A nanobody against a DUF1330 protein from Vibrio aestuarianus

A helical phenylalanine offers both its ring and its backbone to a binder on the surface of the target, a DUF1330 domain-containing protein from Vibrio aestuarianus. Around it lie hydrophobic strand residues and the polar side chains of helices and loops. The structures and binding effects described here all come from computer prediction, and none has been measured.

Target sequence: MYEFLVGLEVSNDEVYSDYRSAMKPILKSFGGSFGFDFVVSEVLLSEVDDPINRVFTIRFPSQTAAEAFFSDSEYLKIKAQYFDASVSHTTIISSYEKAT

Starting nanobody: QVQLVESGGGLVQPGGSLRLSCAASGSDSGFNVMGWYRQAPGEQRESVASMNKDGGTNYADSVKGRFTISRDNAKNTVALQMNSLKPEDTAVYYCHALLIARYSLDYYWGQGTQVTVSS

Predicted complex (target, then binder):
């Protein structure tokens, strides 16, 4: 399994919720899933200057599957429509191989 | 700043061949994925072919067996060999790259190059 720990600056909660609903079927078709998903009340320490108000894990069967998902034609349409309008910054906090 | 520049588009007869090339500048890191999308007038942009760093490829069903993607990771270049071209392959072809870095996930697009297949 290959996993990303992601921090977002969500600027529009309603549109971001629409993104999650639209992308989930595509994510599933690549064998992907969410793990932990948190709204951040306060950032106490960060290695980046960019704000983070949402943190989650997203994982895939392999790094190749993740790369294919993020480059998928249908995913990119959903990203352009919802994600880009609702997220002002994305921080990839970490990515790693995860034992199942 | 990252820039992707396509070349090799043009006019060709059905059954002909073209080779598209894309050079990336402004990044010392190798891209996780490089590939090609296309868009015909009045249609949505669609994936054509992609290749990751390890040489794994993905092709649209409509181009399998006719198009071949290749990549030079050291030069940050990607090419698309297009054989047995058909009128339905007529489109603007866009170079695409995905970079997954320590703190970022970034998408890059070229300006596009026109491919026209006419009888």

Numbering is sequential along each chain, not by an antibody scheme, and mutations are always in the binder. The phenylalanine is the target's F70, which CDR3 meets through L105 and Y107. CDR3 also reaches the target's F4, E47 and I92, while CDR1 lies against its E67. Framework residues Y37, Q44, S47 and W109 cover the target's S71, S73, L76 and K77. Each variant is built on the running best, initially the starting design, and compared with it.

The first variant, L105H, replaces a CDR3 leucine that rests on the target's F70 and I92. It is predicted to bind far more weakly. No reliable binding mode emerges, plausibly because a polar imidazole is a poor partner for two nonpolar side chains.

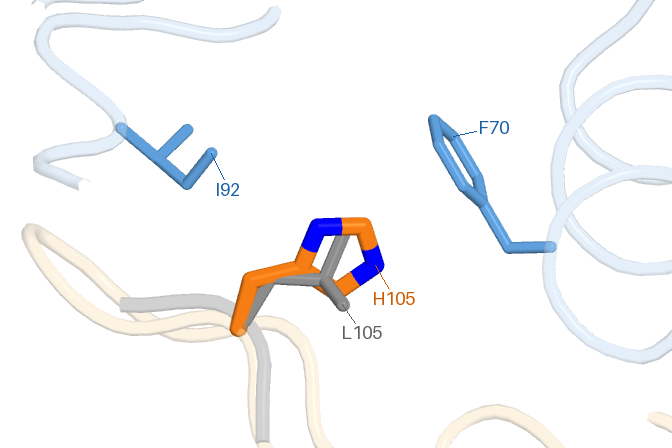
L105H beside target F70 and I92, with the old side chain gray, the new one orange and target residues blue. In every panel, a dashed line is a polar contact in that particular model; the text goes by what most predictions agree on, which may be fewer bonds.

R102Y, Y103I and Y107W come together in CDR3. R102 forms a salt bridge with the target's E47. Y103 hydrogen-bonds to that glutamate, lies against target V48 and T91, and pairs backbone to backbone with I92. Y107 hydrogen-bonds to the target's F70 backbone and touches F70, L76 and K79. The modelled interaction gets much weaker, and the nanobody docks differently. Y102 now bonds to target E97, I103 makes backbone bonds with Y2 and S95, and W107 keeps only K79. Losing several polar anchors at once probably dislodges the loop.

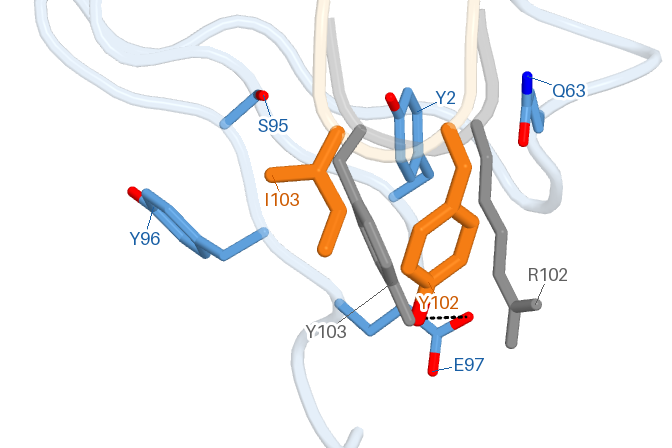
Y103I and R102Y near target Y2, S95 and E97, with the old binder laid onto the new pose.

Y107M changes only the tyrosine that bonds to the target's F70 backbone. Predicted binding is weaker. Methionine still touches target F70, L76 and K79, but the hydrogen bond is gone, which suggests that nonpolar contact alone is insufficient here.

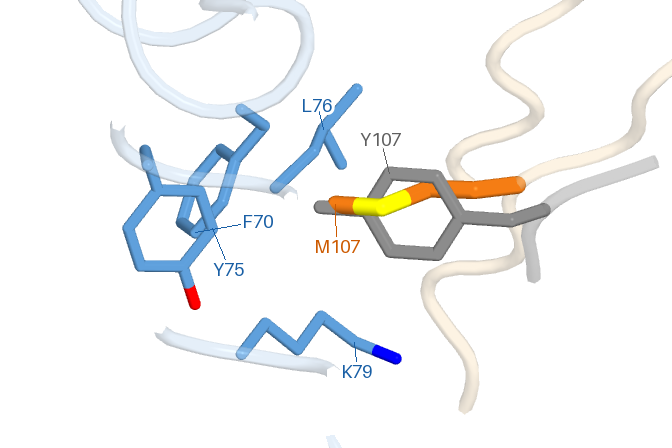
Y107M among target F70, Y75, L76 and K79.

The next variant combines L98F, A101R and R102T. L98 grazes the target's E67, F70 and S71, A101 brushes I92, and R102 supplies the salt bridge to E47. The combination is predicted to be deleterious. F98 settles against target F70, but neither R101 nor T102 finds a lasting partner. The lost charge pair may contribute, although the three effects cannot be separated.

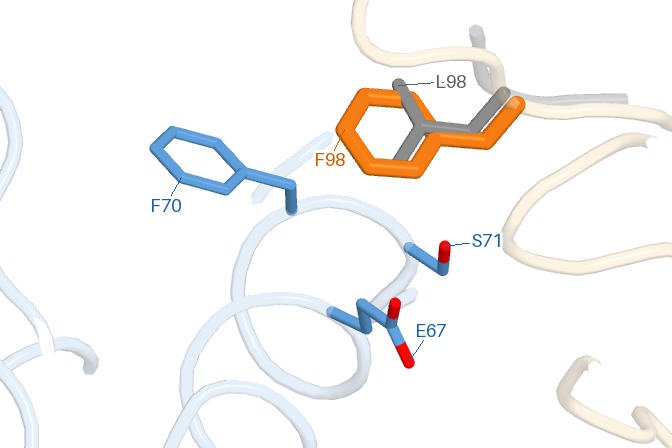
L98F beside target E67, F70 and S71.

V33Q, N52K and R102I span all three CDRs. V33 leans on the target's E67, N52 lies just within reach of T64 and E67, and R102 pairs with E47. Predicted binding is far weaker, with no convincing placement of the binder. Isoleucine cannot form the salt bridge, and the two longer side chains may crowd the helix, but no one mutation can be blamed.

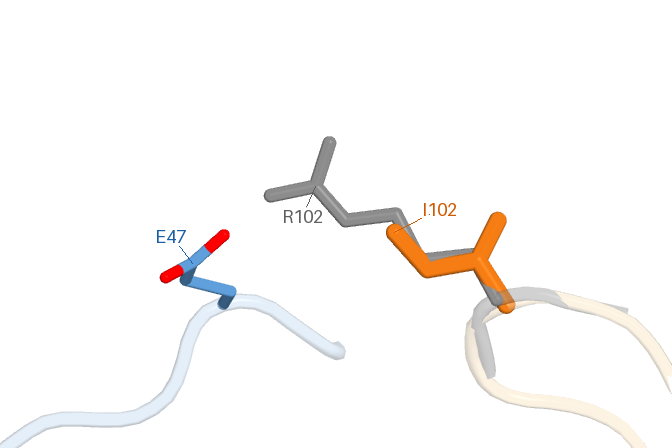
R102I beside target E47.

Y107H puts a smaller ring in place of the tyrosine that meets the target's F70, L76 and K79. It is predicted to be neutral. Histidine keeps those contacts and the bond to the F70 backbone, while binder L98 moves against target E67 and F70. Together with the methionine result, this suggests that a hydrogen-bonding ring matters more than tyrosine itself.

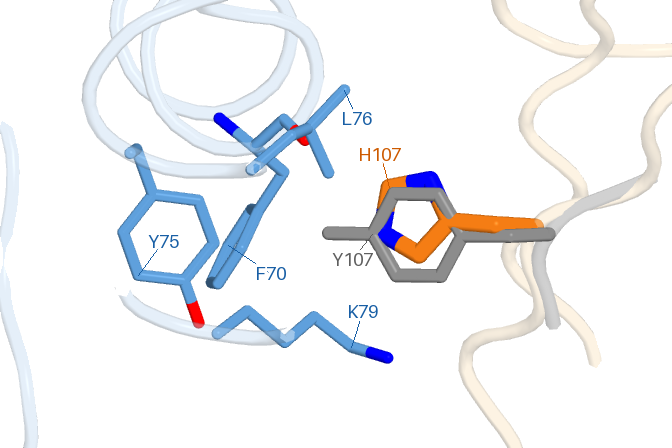
Y107H among target F70, Y75, L76 and K79.

V33P, Y103R and L105P replace the valine on the target's E67, the tyrosine spanning E47, V48, T91 and I92, and the leucine on F70 and I92. The modelled interaction gets far weaker, and its geometry is uncertain. Proline restricts the backbone and lacks an amide hydrogen, so loop distortion could compound the loss of two well-placed CDR3 side chains.

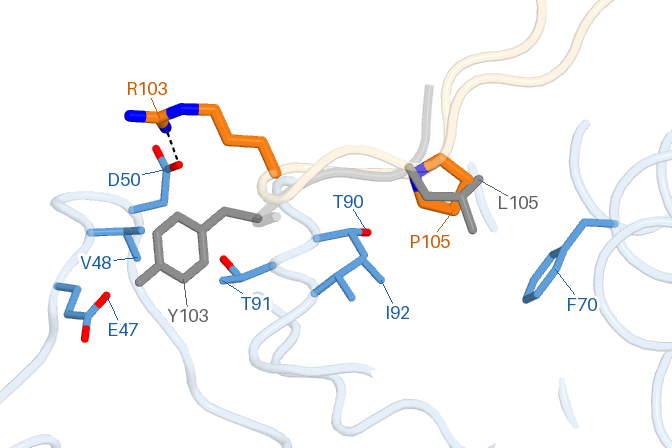
Y103R and L105P near target E47, V48, F70, T91 and I92.

G56V adds a side chain at a CDR2 position with no persistent target contact. This variant is predicted to bind more tightly and becomes the running best. The valine rests on the target's T64, probably covering some of the threonine's nonpolar surface that glycine cannot reach.

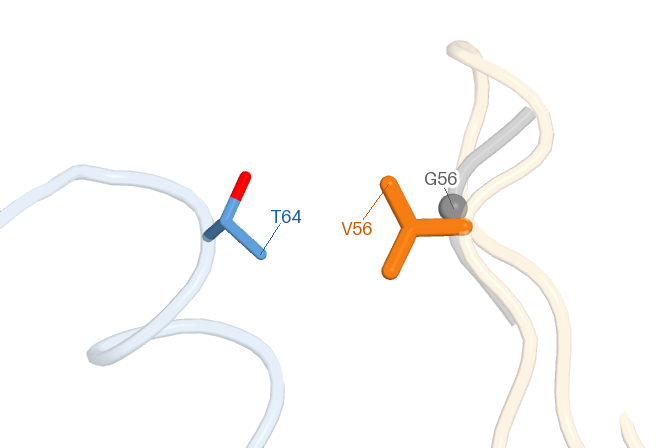
G56V beside target T64.

N58R, I100L and Y107H are then made together. N58 in CDR2 has no regular partner, I100 sits on the target's F4, and Y107 bonds to the F70 backbone. Predicted binding is stronger, and all three are carried forward. R58 reaches target A68, L100 stays on F4, and H107 retains its bond and contact with F70. Binder L98 gains contact with target E67, while N32 loses its hydrogen bond there. Broader coverage of the helix or a better fit on F4 could be responsible, since this variant isolates neither.

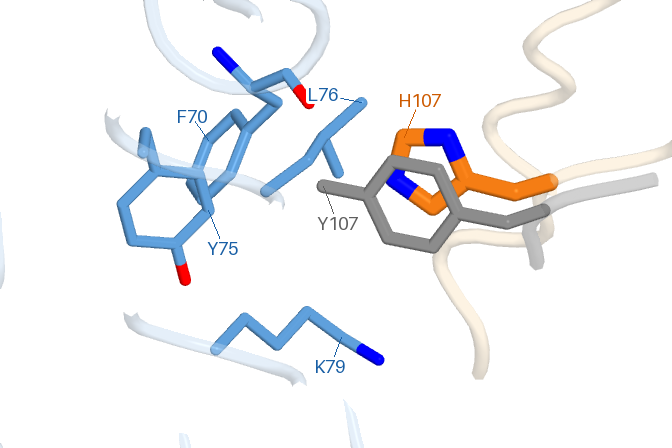
Y107H with target F70, Y75, L76 and K79.

H96Q, L98Y and L105F alter a histidine that skims the target's S71, the leucine now on E67, and the leucine on F70 and I92. The variant is predicted to bind much more weakly. No dependable complex is obtained, perhaps because two added aromatic rings overfill the space around target F70.

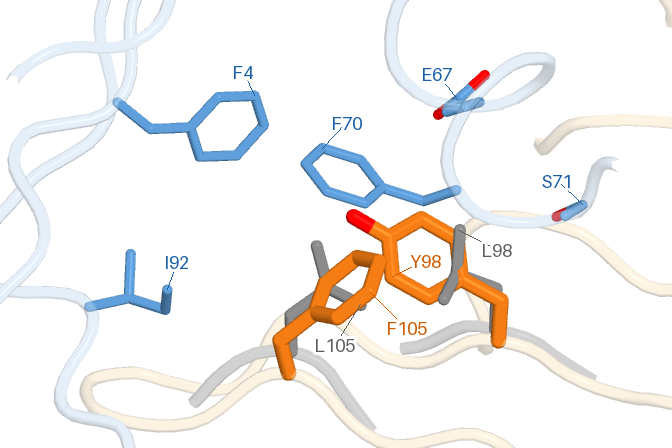
L105F and L98Y near target F4, E67, F70, S71 and I92.

L100W enlarges the residue on the target's F4. The modelled interaction gets weaker. Tryptophan touches target Y2, F4, Q63, A66 and E67, yet binder L98 loses its contact with E67. The rigid indole may win its extra surface at the expense of the surrounding fit.

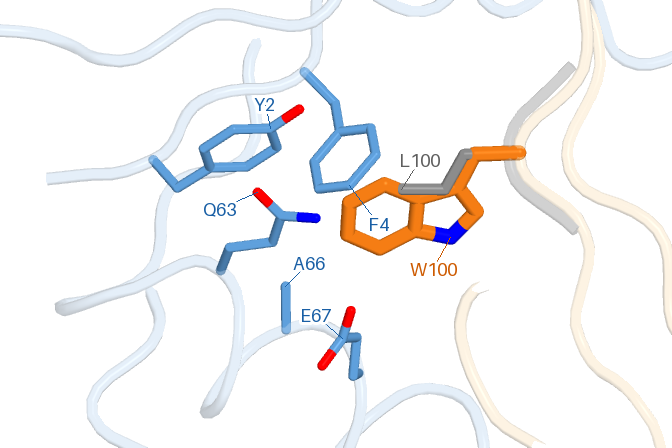
L100W among target Y2, F4, Q63, A66 and E67.

N32Y replaces a CDR1 asparagine that now only brushes the target's Q63 and E67. It is predicted to be strongly deleterious. Tyrosine presses against both, but binder N52 loses a hydrogen bond it has been making to target T64, and L98 leaves E67. The ring probably shifts the neighboring loops along the helix.

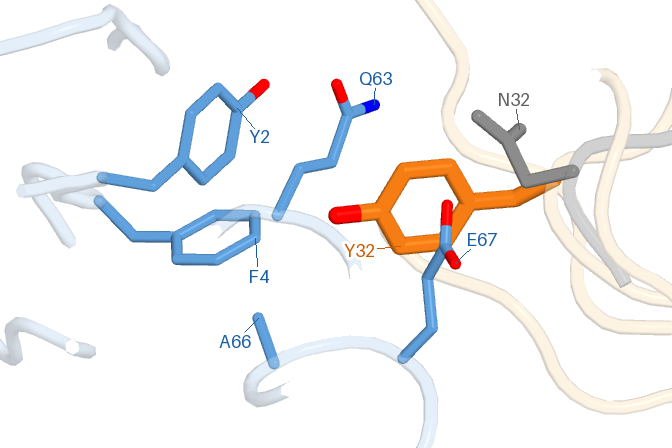
N32Y near target Y2, F4, Q63, A66 and E67.

L100M exchanges the leucine on the target's F4 for an unbranched side chain. Predicted binding is essentially unchanged, and leucine stays. Methionine reaches target Y2 and Q63 as well as F4, and binder H107 gains L76, though L98 again loses E67. Flexibility may let methionine fit where tryptophan is awkward.

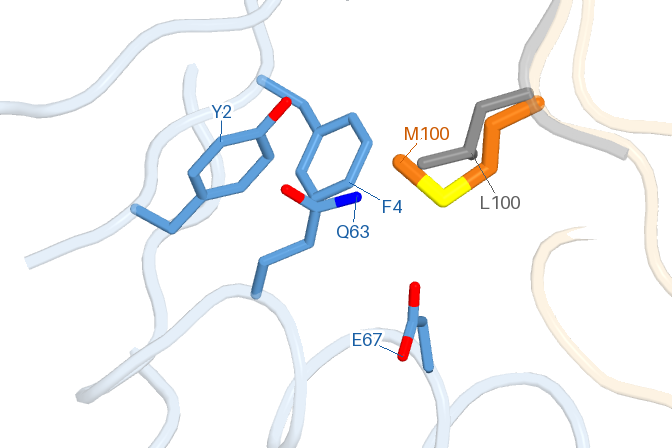
L100M among target Y2, F4, Q63 and E67.

V33L lengthens the CDR1 residue lying on the target's E67. The mutation is predicted to be beneficial and joins the running best. Leucine makes only glancing contact with target E67 and S71, so the contacts do not explain the gain.

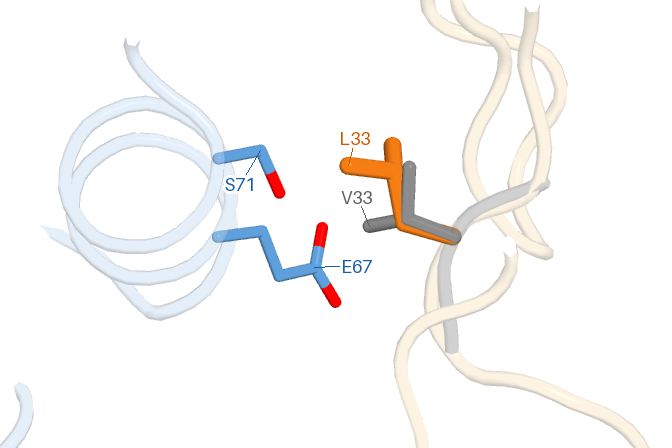
V33L beside target E67 and S71.

S104R places a long, charged side chain at a CDR3 position that scarcely meets the target's I92. This variant is predicted to bind more weakly. Arginine has the same marginal contact and finds no acidic partner, leaving the cause unclear.

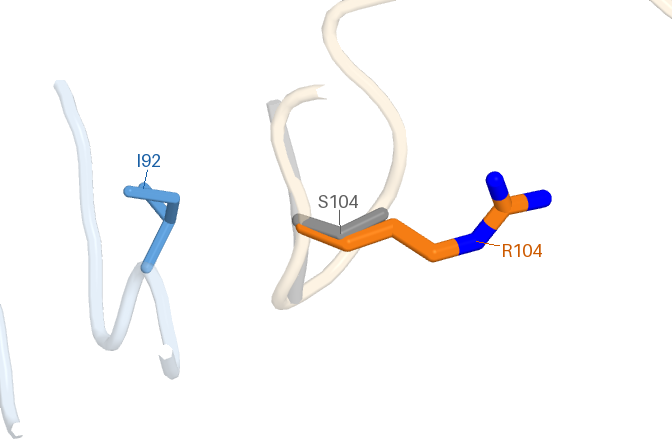
S104R beside target I92.

L100I restores the starting residue opposite the target's F4. The modelled interaction gets weaker. Isoleucine still touches F4, and binder N32 and H107 even gain contact with target E67 and L76, respectively. The comparison supports leucine in this background, possibly because branching next to the backbone suits the loop less well.

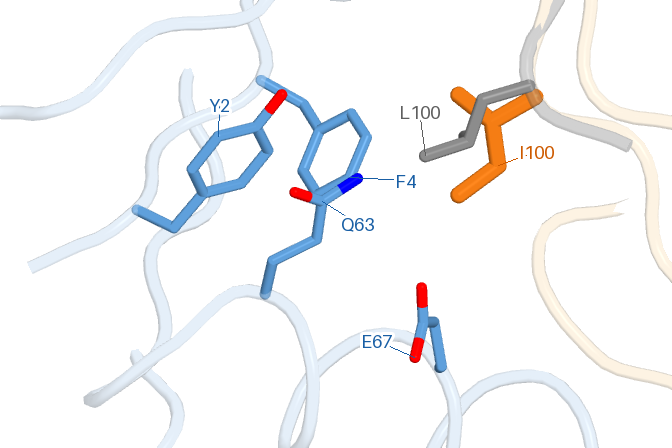
L100I among target Y2, F4, Q63 and E67.

With L105Y, a phenol replaces the leucine on the target's F70 and I92. Predicted binding is weaker. Tyrosine keeps both partners and adds target K79, F83 and T90, but binder N52 and V56 lose their hold on T64, and L98 loses E67. The larger ring seems to tilt CDR2 away from the helix. Like histidine, it is a poorer match here than a compact aliphatic group.

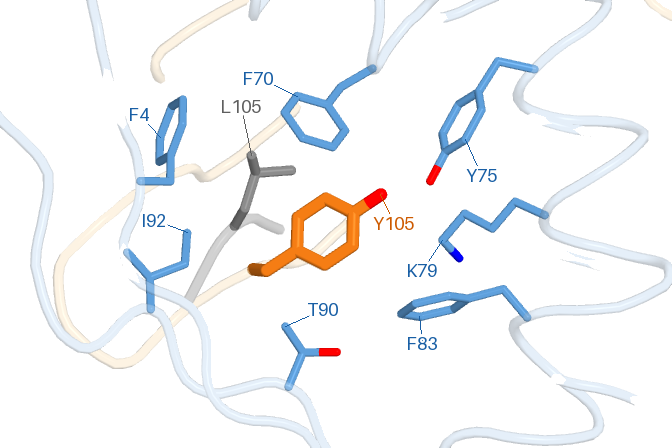
L105Y among target F70, K79, F83, T90 and I92.

L33W enlarges the leucine that grazes the target's E67 and S71. The modelled interaction gets much weaker. Tryptophan lies against target E67 and hydrogen-bonds to it, as does binder N32, while N52 loses its own bond to that glutamate. A position that accepts leucine may lack room for an indole without rearrangement.

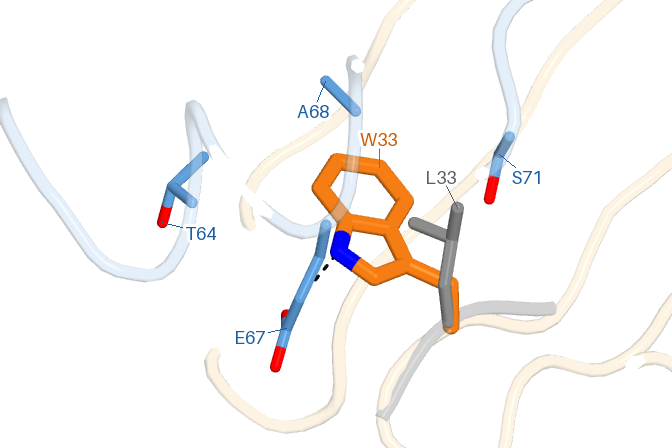
L33W near target T64, E67, A68 and S71.

V56I adds one carbon to the valine on the target's T64. It is predicted to be neutral, so valine is kept. Isoleucine makes the same contact, suggesting that the smaller side chain already covers the useful surface.

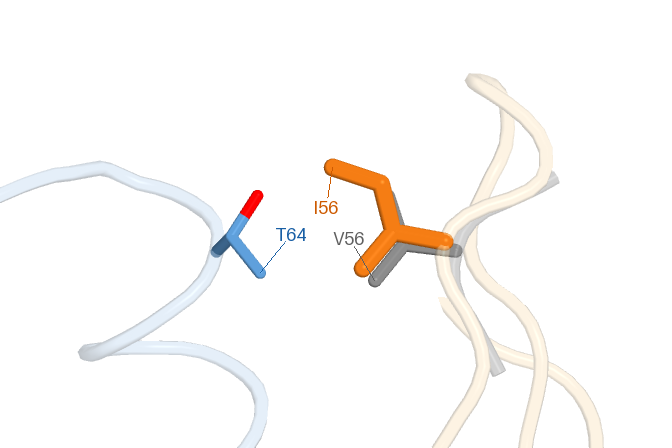
V56I beside target T64.

The best design overall carries V33L, G56V, N58R, I100L and Y107H. It is predicted to bind far more tightly than the starting nanobody, and its interface is modelled with confidence.

Final sequence: QVQLVESGGGLVQPGGSLRLSCAASGSDSGFNLMGWYRQAPGEQRESVASMNKDGVTRYADSVKGRFTISRDNAKNTVALQMNSLKPEDTAVYYCHALLLARYSLDHYWGQGTQVTVSS

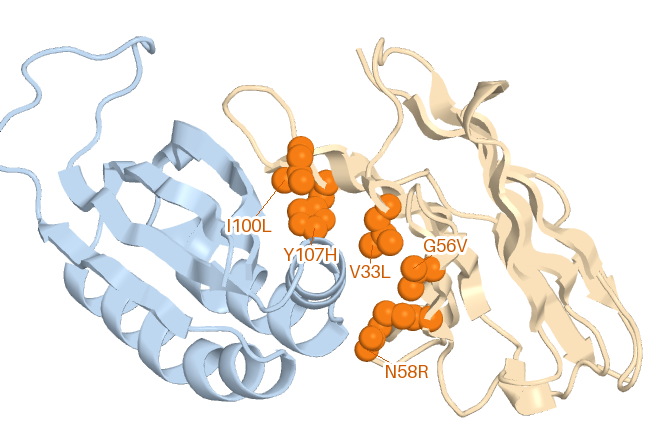
The final complex, with the target pale blue, the binder pale orange and side chains that differ from the start as orange spheres.

For this target, the predictions favor moderate aliphatic side chains on the hydrophobic core of the site: leucine at binder position 105 against target F70 and I92, and leucine or methionine at 100 against F4. Position 107 is best served by histidine or tyrosine, which can bond to the target's F70 backbone. Binder Y103 ties into the target's E47 and I92, and every variant replacing it or R102 fares worse, although always alongside other mutations.

Along the helix, the predictions favor valine or isoleucine at binder position 56 on target T64, and leucine at 33. The best design also has N52 bonding to target T64 and E67, L98 on E67 and R58 on A68. Its framework residues Y37, Q44, S47 and W109, never varied, hold the target's S71, S73, L76 and K77.

The changes to avoid are large aromatic side chains at binder positions 32, 33, 100 and 105, histidine at 105, arginine at 104 and loss of the hydrogen bond at 107. Bulky residues here repeatedly add contacts of their own while disturbing others, and predicted binding is weaker for it.